Q: A lysine sits beside a pair of leucines on a strand of the target, a SAM-dependent methyltransferase RsmB/NOP-type domain-containing protein from a marine sediment metagenome. The binder is a nanobody.

Target: MLKSGLLSLKSGGKLLYCTCSIAPEENELVVNEILKKMENYSIIEIFKDFGVPGLNNVFGIDLIEDLKLSQRLYPHIHDTIGFYFCLIKKLN

Starting nanobody: QVQLVESGGGLVQPGGRLRLSCAASGFTGSIDLMQWYRQSPGTERELVAAIILMLDPIDYGDSVKGRFTISRDNAKTTVYLEMNSLKPEDTATYYCSAVHGYNEYWGRGTQVTVSS

Predicted structure:
Amino acid sequence: MLKSGLLSLKSGGKLLYCTCSIAPEENELVVNEILKKMENYSIIEIFKDFGVPGLNNVFGIDLIEDLKLSQRLYPHIHDTIGFYFCLIKKLN
Amino acid sequence: QVQLVESGGGLVQPGGRLRLSCAASGFTGSIDLMQWYRQSPGTERELVAAIILMLDPIDYGDSVKGRFTISRDNAKTTVYLEMNSLKPEDTATYYCSAVHGYNEYWGRGTQVTVSS
């Protein structure tokens, strides 16, 4: 689903990958596995002053550097049920 | 037909105020991310304000923080931008943008001109 959404974007188009999970297996690892094979996309920070940066290292393995521009809301910090946001832009 | 329609632009004096509206129609389900951008001739579009409609996180561009407020109606189909203490530097075409799932939508823009 994420991969087909990215392939369907027009040049300069954006898509939001969003989940109600704090598990990296549903979040950063999903985005990493897709974007490491695709060169024409970048991650864009949605909000500068809210949440915490996404993970760019999981189980001791370095992920794509840009995953730190994705964002997390944690229940114990942000009074929410936990969310992950990753805004992705097709470059050309 | 998916549409975003901006309204509320106009000419105001420095120090004035305006309220912009962005009405969303033709979507199925809720809109995930709504943003206001602005662009003056010869510049790139600048993010002004953003809201995720189901969650309440809101942020602003540095140049408008403290002066502009983004909000939504209860039905979450209209997003507003309240602009206070307007400056000539705020003169621009203001665009509403929505990212809903894997699609991005834009309105046609509304002109705001701040001049004496």
């Amino acid at each position: 689903m994420l991969k087909s959404g990215l392939l369907s974007l027009k040049s300069g188009g954006k898509l939001l990958y969003c989940t109600c999970s704090i598990a990296p297996e549903e979040n950063e690892l999903v985005v990493n596995e897709i974007l490491k094979k695709m060169e024409n996309y970048s991650i864009i920070e949605i909000f500068k002053d809210f949440g915490v940066p996404g993970l760019n290292n999981v189980f001791g393995i370095d992920l794509i550097e840009d995953l730190k521009l994705s964002q997390r809301l944690y229940p114990h910090i942000h009074d929410t049920i936990g969310f992950y946001f990753c805004l992705i832009k097709k470059l050309n | 037909q998916v549409q975003l329609v901006e309204s509320g632009g106009g000419l105001v004096q420095p120090g004035g105020r305006l309220r912009l509206s962005c009405a969303a129609s033709g979507f199925t389900g809720s809109i995930d991310l709504m943003q206001w951008y602005r662009q003056s001739p010869g510049t790139e579009r600048e993010l002004v304000a953003a809201i995720i409609l189901m969650l309440d996180p809101i942020d602003y561009g540095d140049s408008v923080k403290g002066r502009f407020t983004i909000s939504r109606d209860n039905a979450k189909t209209t997003v507003y931008l309240e602009m206070n203490s307007l400056k000539p530097e705020d003169t621009a075409t203001y665009y509403c943008s929505a990212v809903h799932g894997y699609n991005e939508y834009w309105g046609r823009g509304t002109q705001v001109t701040v001049s004496s």

How do they meet?

A: That lysine, K14, forms a salt bridge with the nanobody's E104 in CDR3, while CDR2 lies against the target's F47, F50, F83 and F85. Numbering runs sequentially along each chain, without an antibody scheme. Every structure and outcome here is computed, and none is measured. Each round mutates the template, meaning the best nanobody so far.

Q: Is this binder improved by A50G, in CDR2?

A: It appears so, by a large predicted margin. A50 rests on the target's F47, whereas glycine only grazes I46 and F47. The pose shifts: the binder's L33 gains the target's L87, and its Q35 hydrogen-bonds to the backbone of E45 and I46. Some contacts go, including the salt bridge from binder K65 to target D49. Removing the methyl may let the nanobody settle better. A50G joins the template.

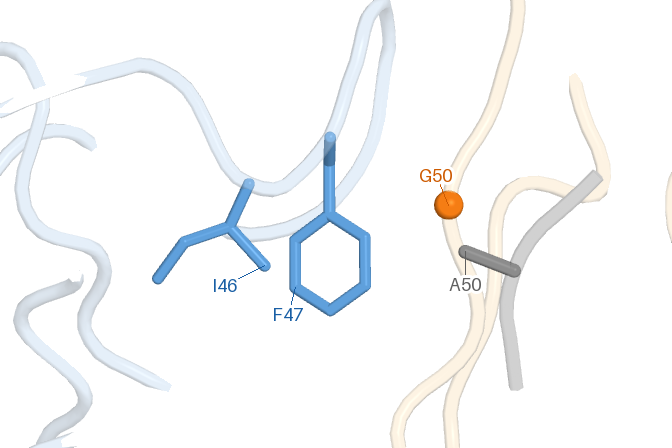
A50G near the target's I46 and F47, with the old side chain gray, the new one orange and target residues blue. Each close-up shows one of several predicted models, with close polar atoms joined by dashes; the discussion ignores those that don't recur across predictions.

Q: Characterise the binding outcome of I52T, also in CDR2.

A: Severely impaired binding is predicted. I52 nestles against the target's I46, F47 and F85, and with threonine no reliable pose emerges. A smaller, polar side chain probably suits this greasy patch poorly.

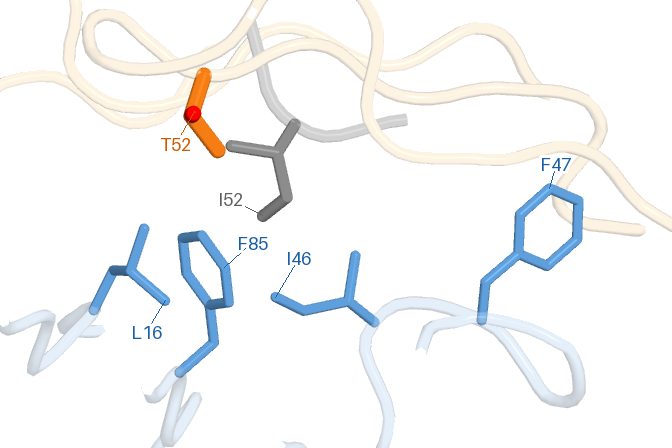
I52T with the target's L16, I46, F47 and F85.

Q: What does N103P, in CDR3, do to the strength of the complex?

A: It weakens the modelled complex greatly. N103 only brushes the target's K10 and K14, yet the proline variant has no dependable placement. Those faint contacts don't explain it, though proline may distort the loop.

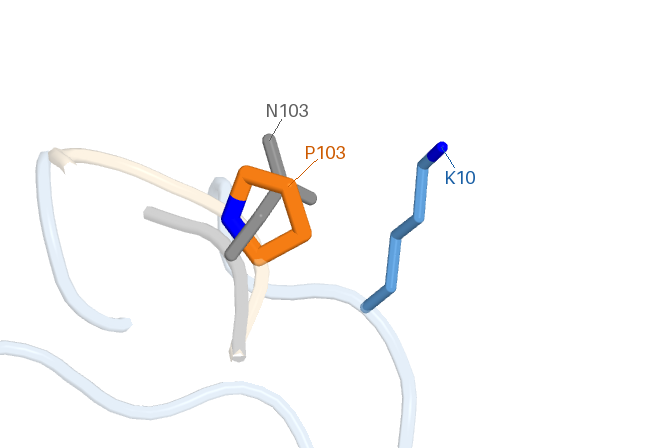
N103P, laid onto the template's pose, near the target's K10.

Q: Does V99W, in CDR3, make the binder stick better?

A: No, predicted binding is worse. Valine touches the target's K14, and tryptophan also reaches L15, L16 and L87, but in a different pose. The bulky ring may buy those contacts by displacing the nanobody.

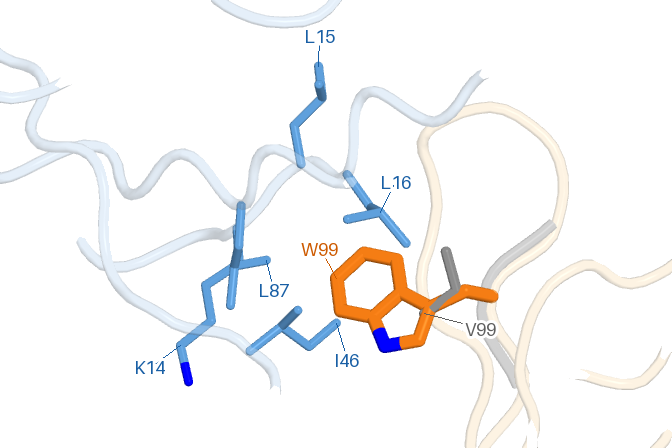
V99W with the target's K14, L15, L16, I46 and L87, the old binder laid onto the new pose.

Q: Is the binder improved by L33R in CDR1 together with I52N?

A: It appears not; predicted binding falls steeply. L33 leans on the target's L87, and I52 on I46, F47 and F85, while the double mutant finds no convincing pose. Both mutations bring polar groups to nonpolar surface, and this round cannot divide the blame.

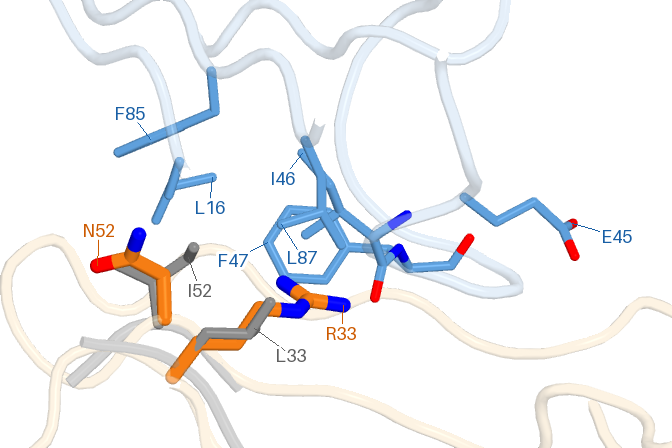
L33R and I52N, laid onto the template's pose, with the target's L16, E45, I46, F47, F85 and L87.

Q: Characterise the outcome of L33P.

A: Predicted binding is badly impaired. Leucine's contact with the target's L87 gives way to an uncertain pose. Proline has less reach and lacks a backbone NH, so both packing and local structure may suffer.

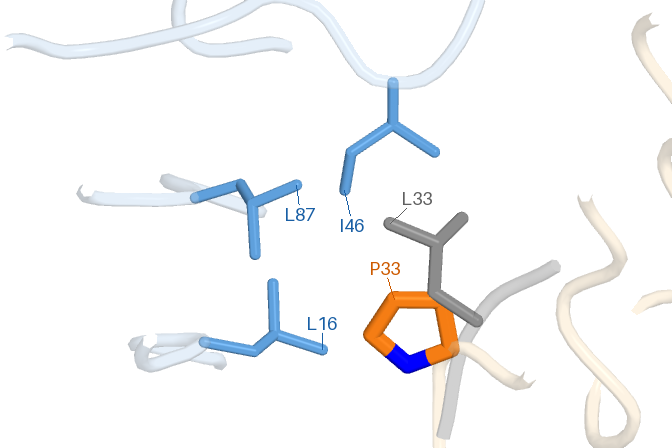
L33P with the target's L16, I46 and L87.

Q: What does D32N, in CDR1, do to the complex?

A: It weakens it sharply, in the prediction. D32 hardly meets the target's L16, yet swapping its carboxylate for a neutral amide leaves no trustworthy pose. The contacts offer no explanation.

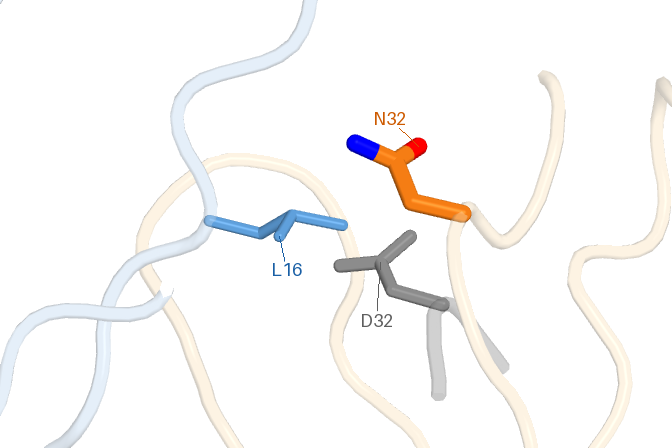
D32N beside the target's L16.

Q: Does D32R with L33I make it stick better?

A: No, binding is expected to be much worse. The template grazes the target's L16 with D32 and meets L87 with L33, but the variant cannot be placed with confidence. The reversed charge, the altered branching or both could be responsible.

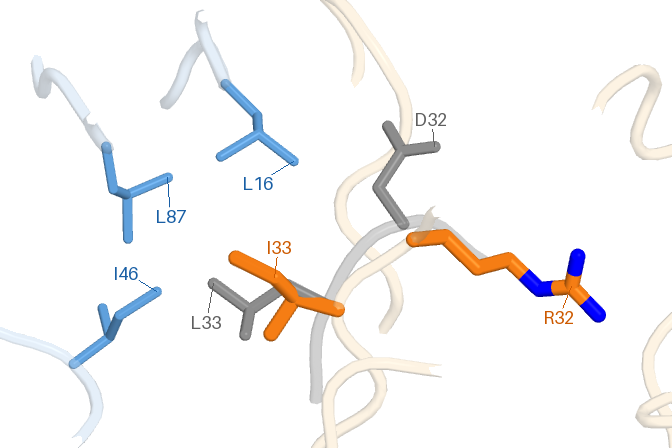
D32R and L33I with the target's L16, I46 and L87.

Q: Is the binder improved by E104L, in CDR3?

A: It appears not; modelled binding drops heavily. E104 lies along the target's K14 and pairs with its charge. Leucine cannot form that salt bridge, which plausibly explains why the pose becomes unreliable.

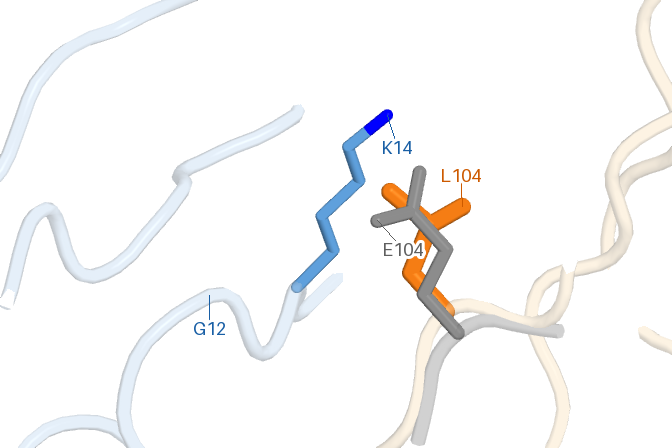
E104L, laid onto the template's pose, with the target's G12 and K14.

Q: Characterise the outcome of L55P, in CDR2.

A: Strongly impaired binding is predicted. L55 sits against the target's F83 and F85, and with proline no clear binding mode remains. Its short ring probably covers those aromatics poorly and may bend the loop.

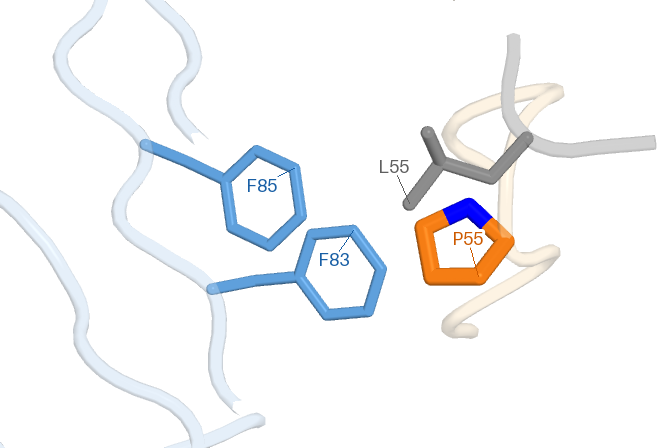
L55P with the target's F83 and F85.

Q: What does E104Y do to the complex?

A: It greatly weakens the predicted complex. Glutamate's pairing with the target's K14 is gone, and no firm pose replaces it. An aromatic ring can lie against lysine, but tyrosine, like leucine, is uncharged, suggesting that the negative charge matters.

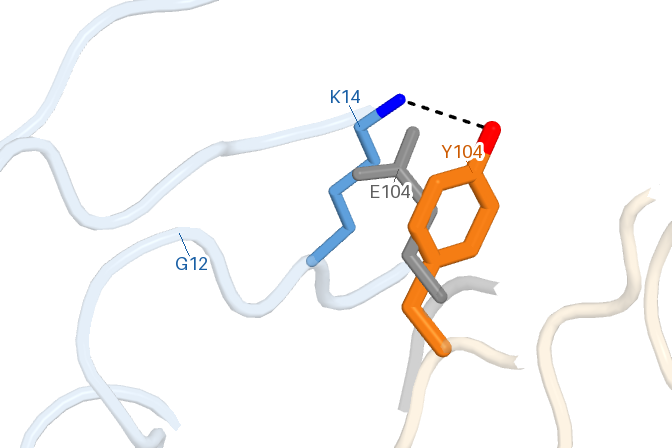
E104Y with the target's G12 and K14.

Q: Does N103L make the binder stick better?

A: No, predicted binding is far worse. Asparagine skims the target's K10 and K14, while leucine makes no lasting contact. Farther off, binder Y60 loses target T80, and binder D62 loses F47 and a hydrogen bond to K48's backbone. Taken with N103P, this hints that asparagine supports the shape of CDR3.

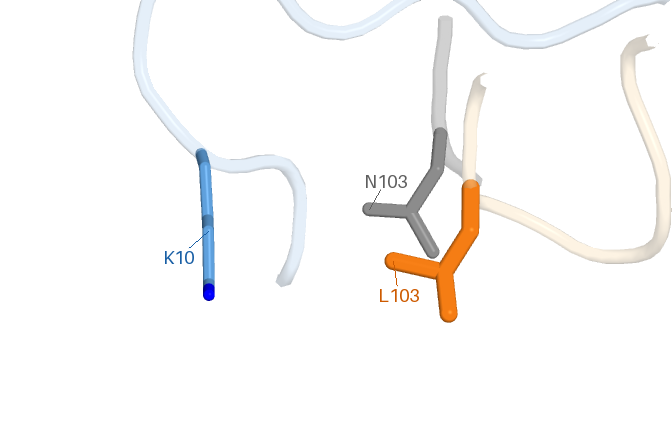
N103L near the target's K10.

Q: Is the binder improved by Y102L, in CDR3?

A: It appears so; predicted binding rises. Tyrosine contacts the target's G5, S8, L9 and L15, and leucine keeps all but S8. A compact aliphatic side chain may fit better between the helix and the nearby leucines. Y102L enters the template.

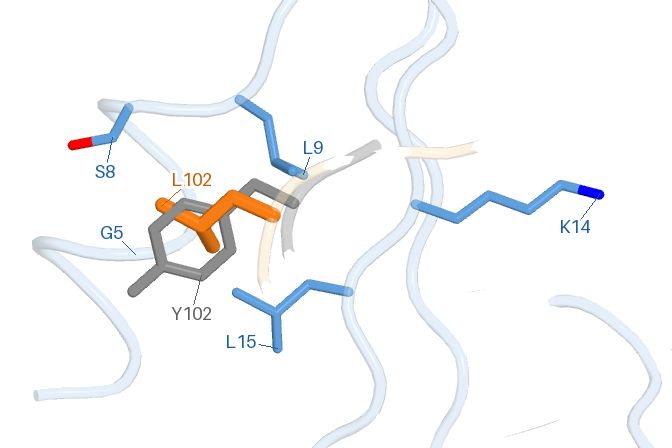
Y102L with the target's G5, S8, L9, K14 and L15.

Q: Characterise the outcome of V99L.

A: Predicted binding is essentially unchanged. Both residues rest on the target's K14, although binder D62 loses target K48 and binder L102 loses G5. The position seems to tolerate a little extra bulk, if not as much as tryptophan. The template keeps valine.

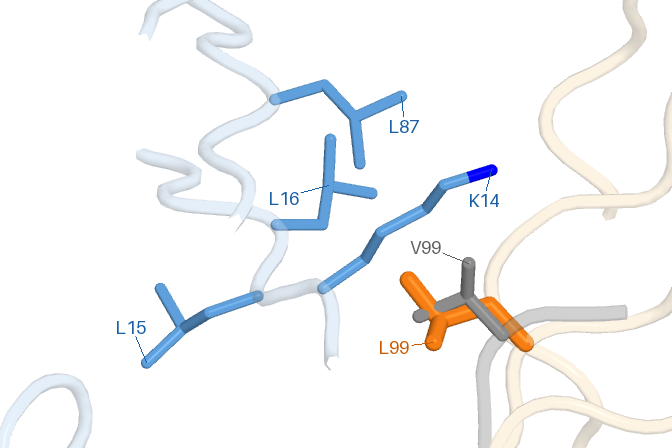
V99L with the target's K14, L15, L16 and L87.

Q: What does L33F do to the complex?

A: It weakens it substantially, by prediction. In this template L33 fits against the target's I46 and L87, and phenylalanine yields no credible pose. As proline also does poorly, shape probably matters here as well as hydrophobicity.

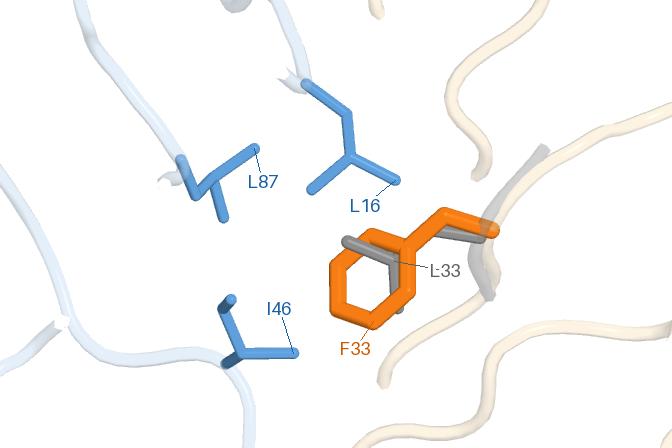
L33F, laid onto the template's pose, with the target's L16, I46 and L87.

Q: Do M54I and L55I together, in CDR2, make it stick better?

A: Yes, they improve predicted binding. Position 54 still meets the target's C18, and 55 still meets F83 and F85. Nearby, binder I58 gains target F50 and T80, binder Y60 trades L73 and T80 for F47, and binder D62 loses F47. Beta-branched side chains may reseat the loop, though neither mutation can be credited alone. Both join the template.

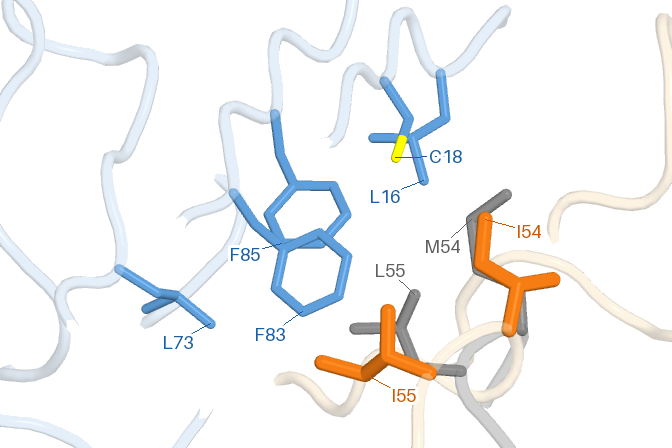
M54I and L55I with the target's L16, C18, L73, F83 and F85.

Q: Is the binder improved by I52N alone?

A: It appears not; predicted binding worsens drastically. I52 presses on the target's F47 and F85, and asparagine leaves the pose unresolved. On this template it is damaging without L33R, and it agrees with I52T in suggesting that the patch needs a hydrophobic partner.

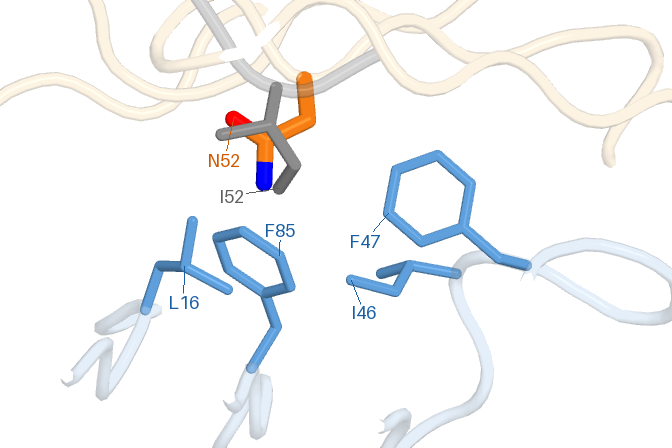
I52N with the target's L16, I46, F47 and F85.

Q: Which design is best overall?

A: The one carrying A50G, M54I, L55I and Y102L. Its modelled interface is confident, and it is predicted to bind far better than the start.

Final nanobody: QVQLVESGGGLVQPGGRLRLSCAASGFTGSIDLMQWYRQSPGTERELVAGIILIIDPIDYGDSVKGRFTISRDNAKTTVYLEMNSLKPEDTATYYCSAVHGLNEYWGRGTQVTVSS

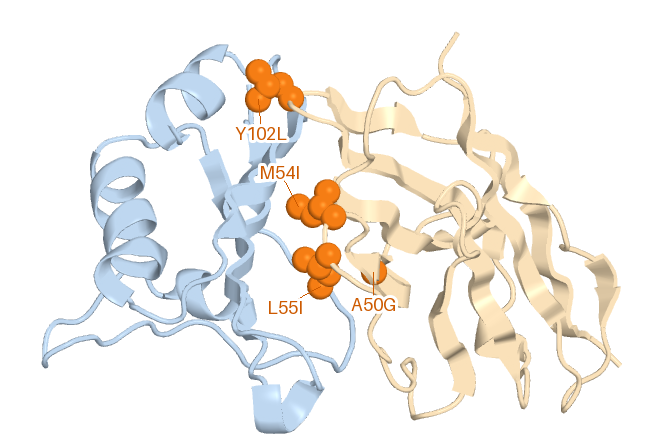
The final complex, with the target pale blue, the binder pale orange and side chains that differ from the start as orange spheres.

Q: What does this target want from a binder?

A: The predictions favor aliphatic side chains on its hydrophobic surface: I52 against the target's F47 and F85, isoleucines at 54 and 55 against C18, F83 and F85, L33 against I46 and L87, and L102 against G5, L9 and L15. The binder's I58 and Y60 extend that cover to the target's F50.

They also favor glycine at binder position 50, in a pose where Q35 hydrogen-bonds to the target's backbone. The target's K14 is best served by glutamate at 104, with valine or leucine at 99 and a hydrogen bond from the framework's Y37.

In the binder, they argue against polar residues at 52, uncharged ones at 104, proline at 33, 55 or 103, and large aromatics at 33 or 99. D32 and N103 are best kept, since every variant replacing either is predicted to bind far worse, although both scarcely touch the target.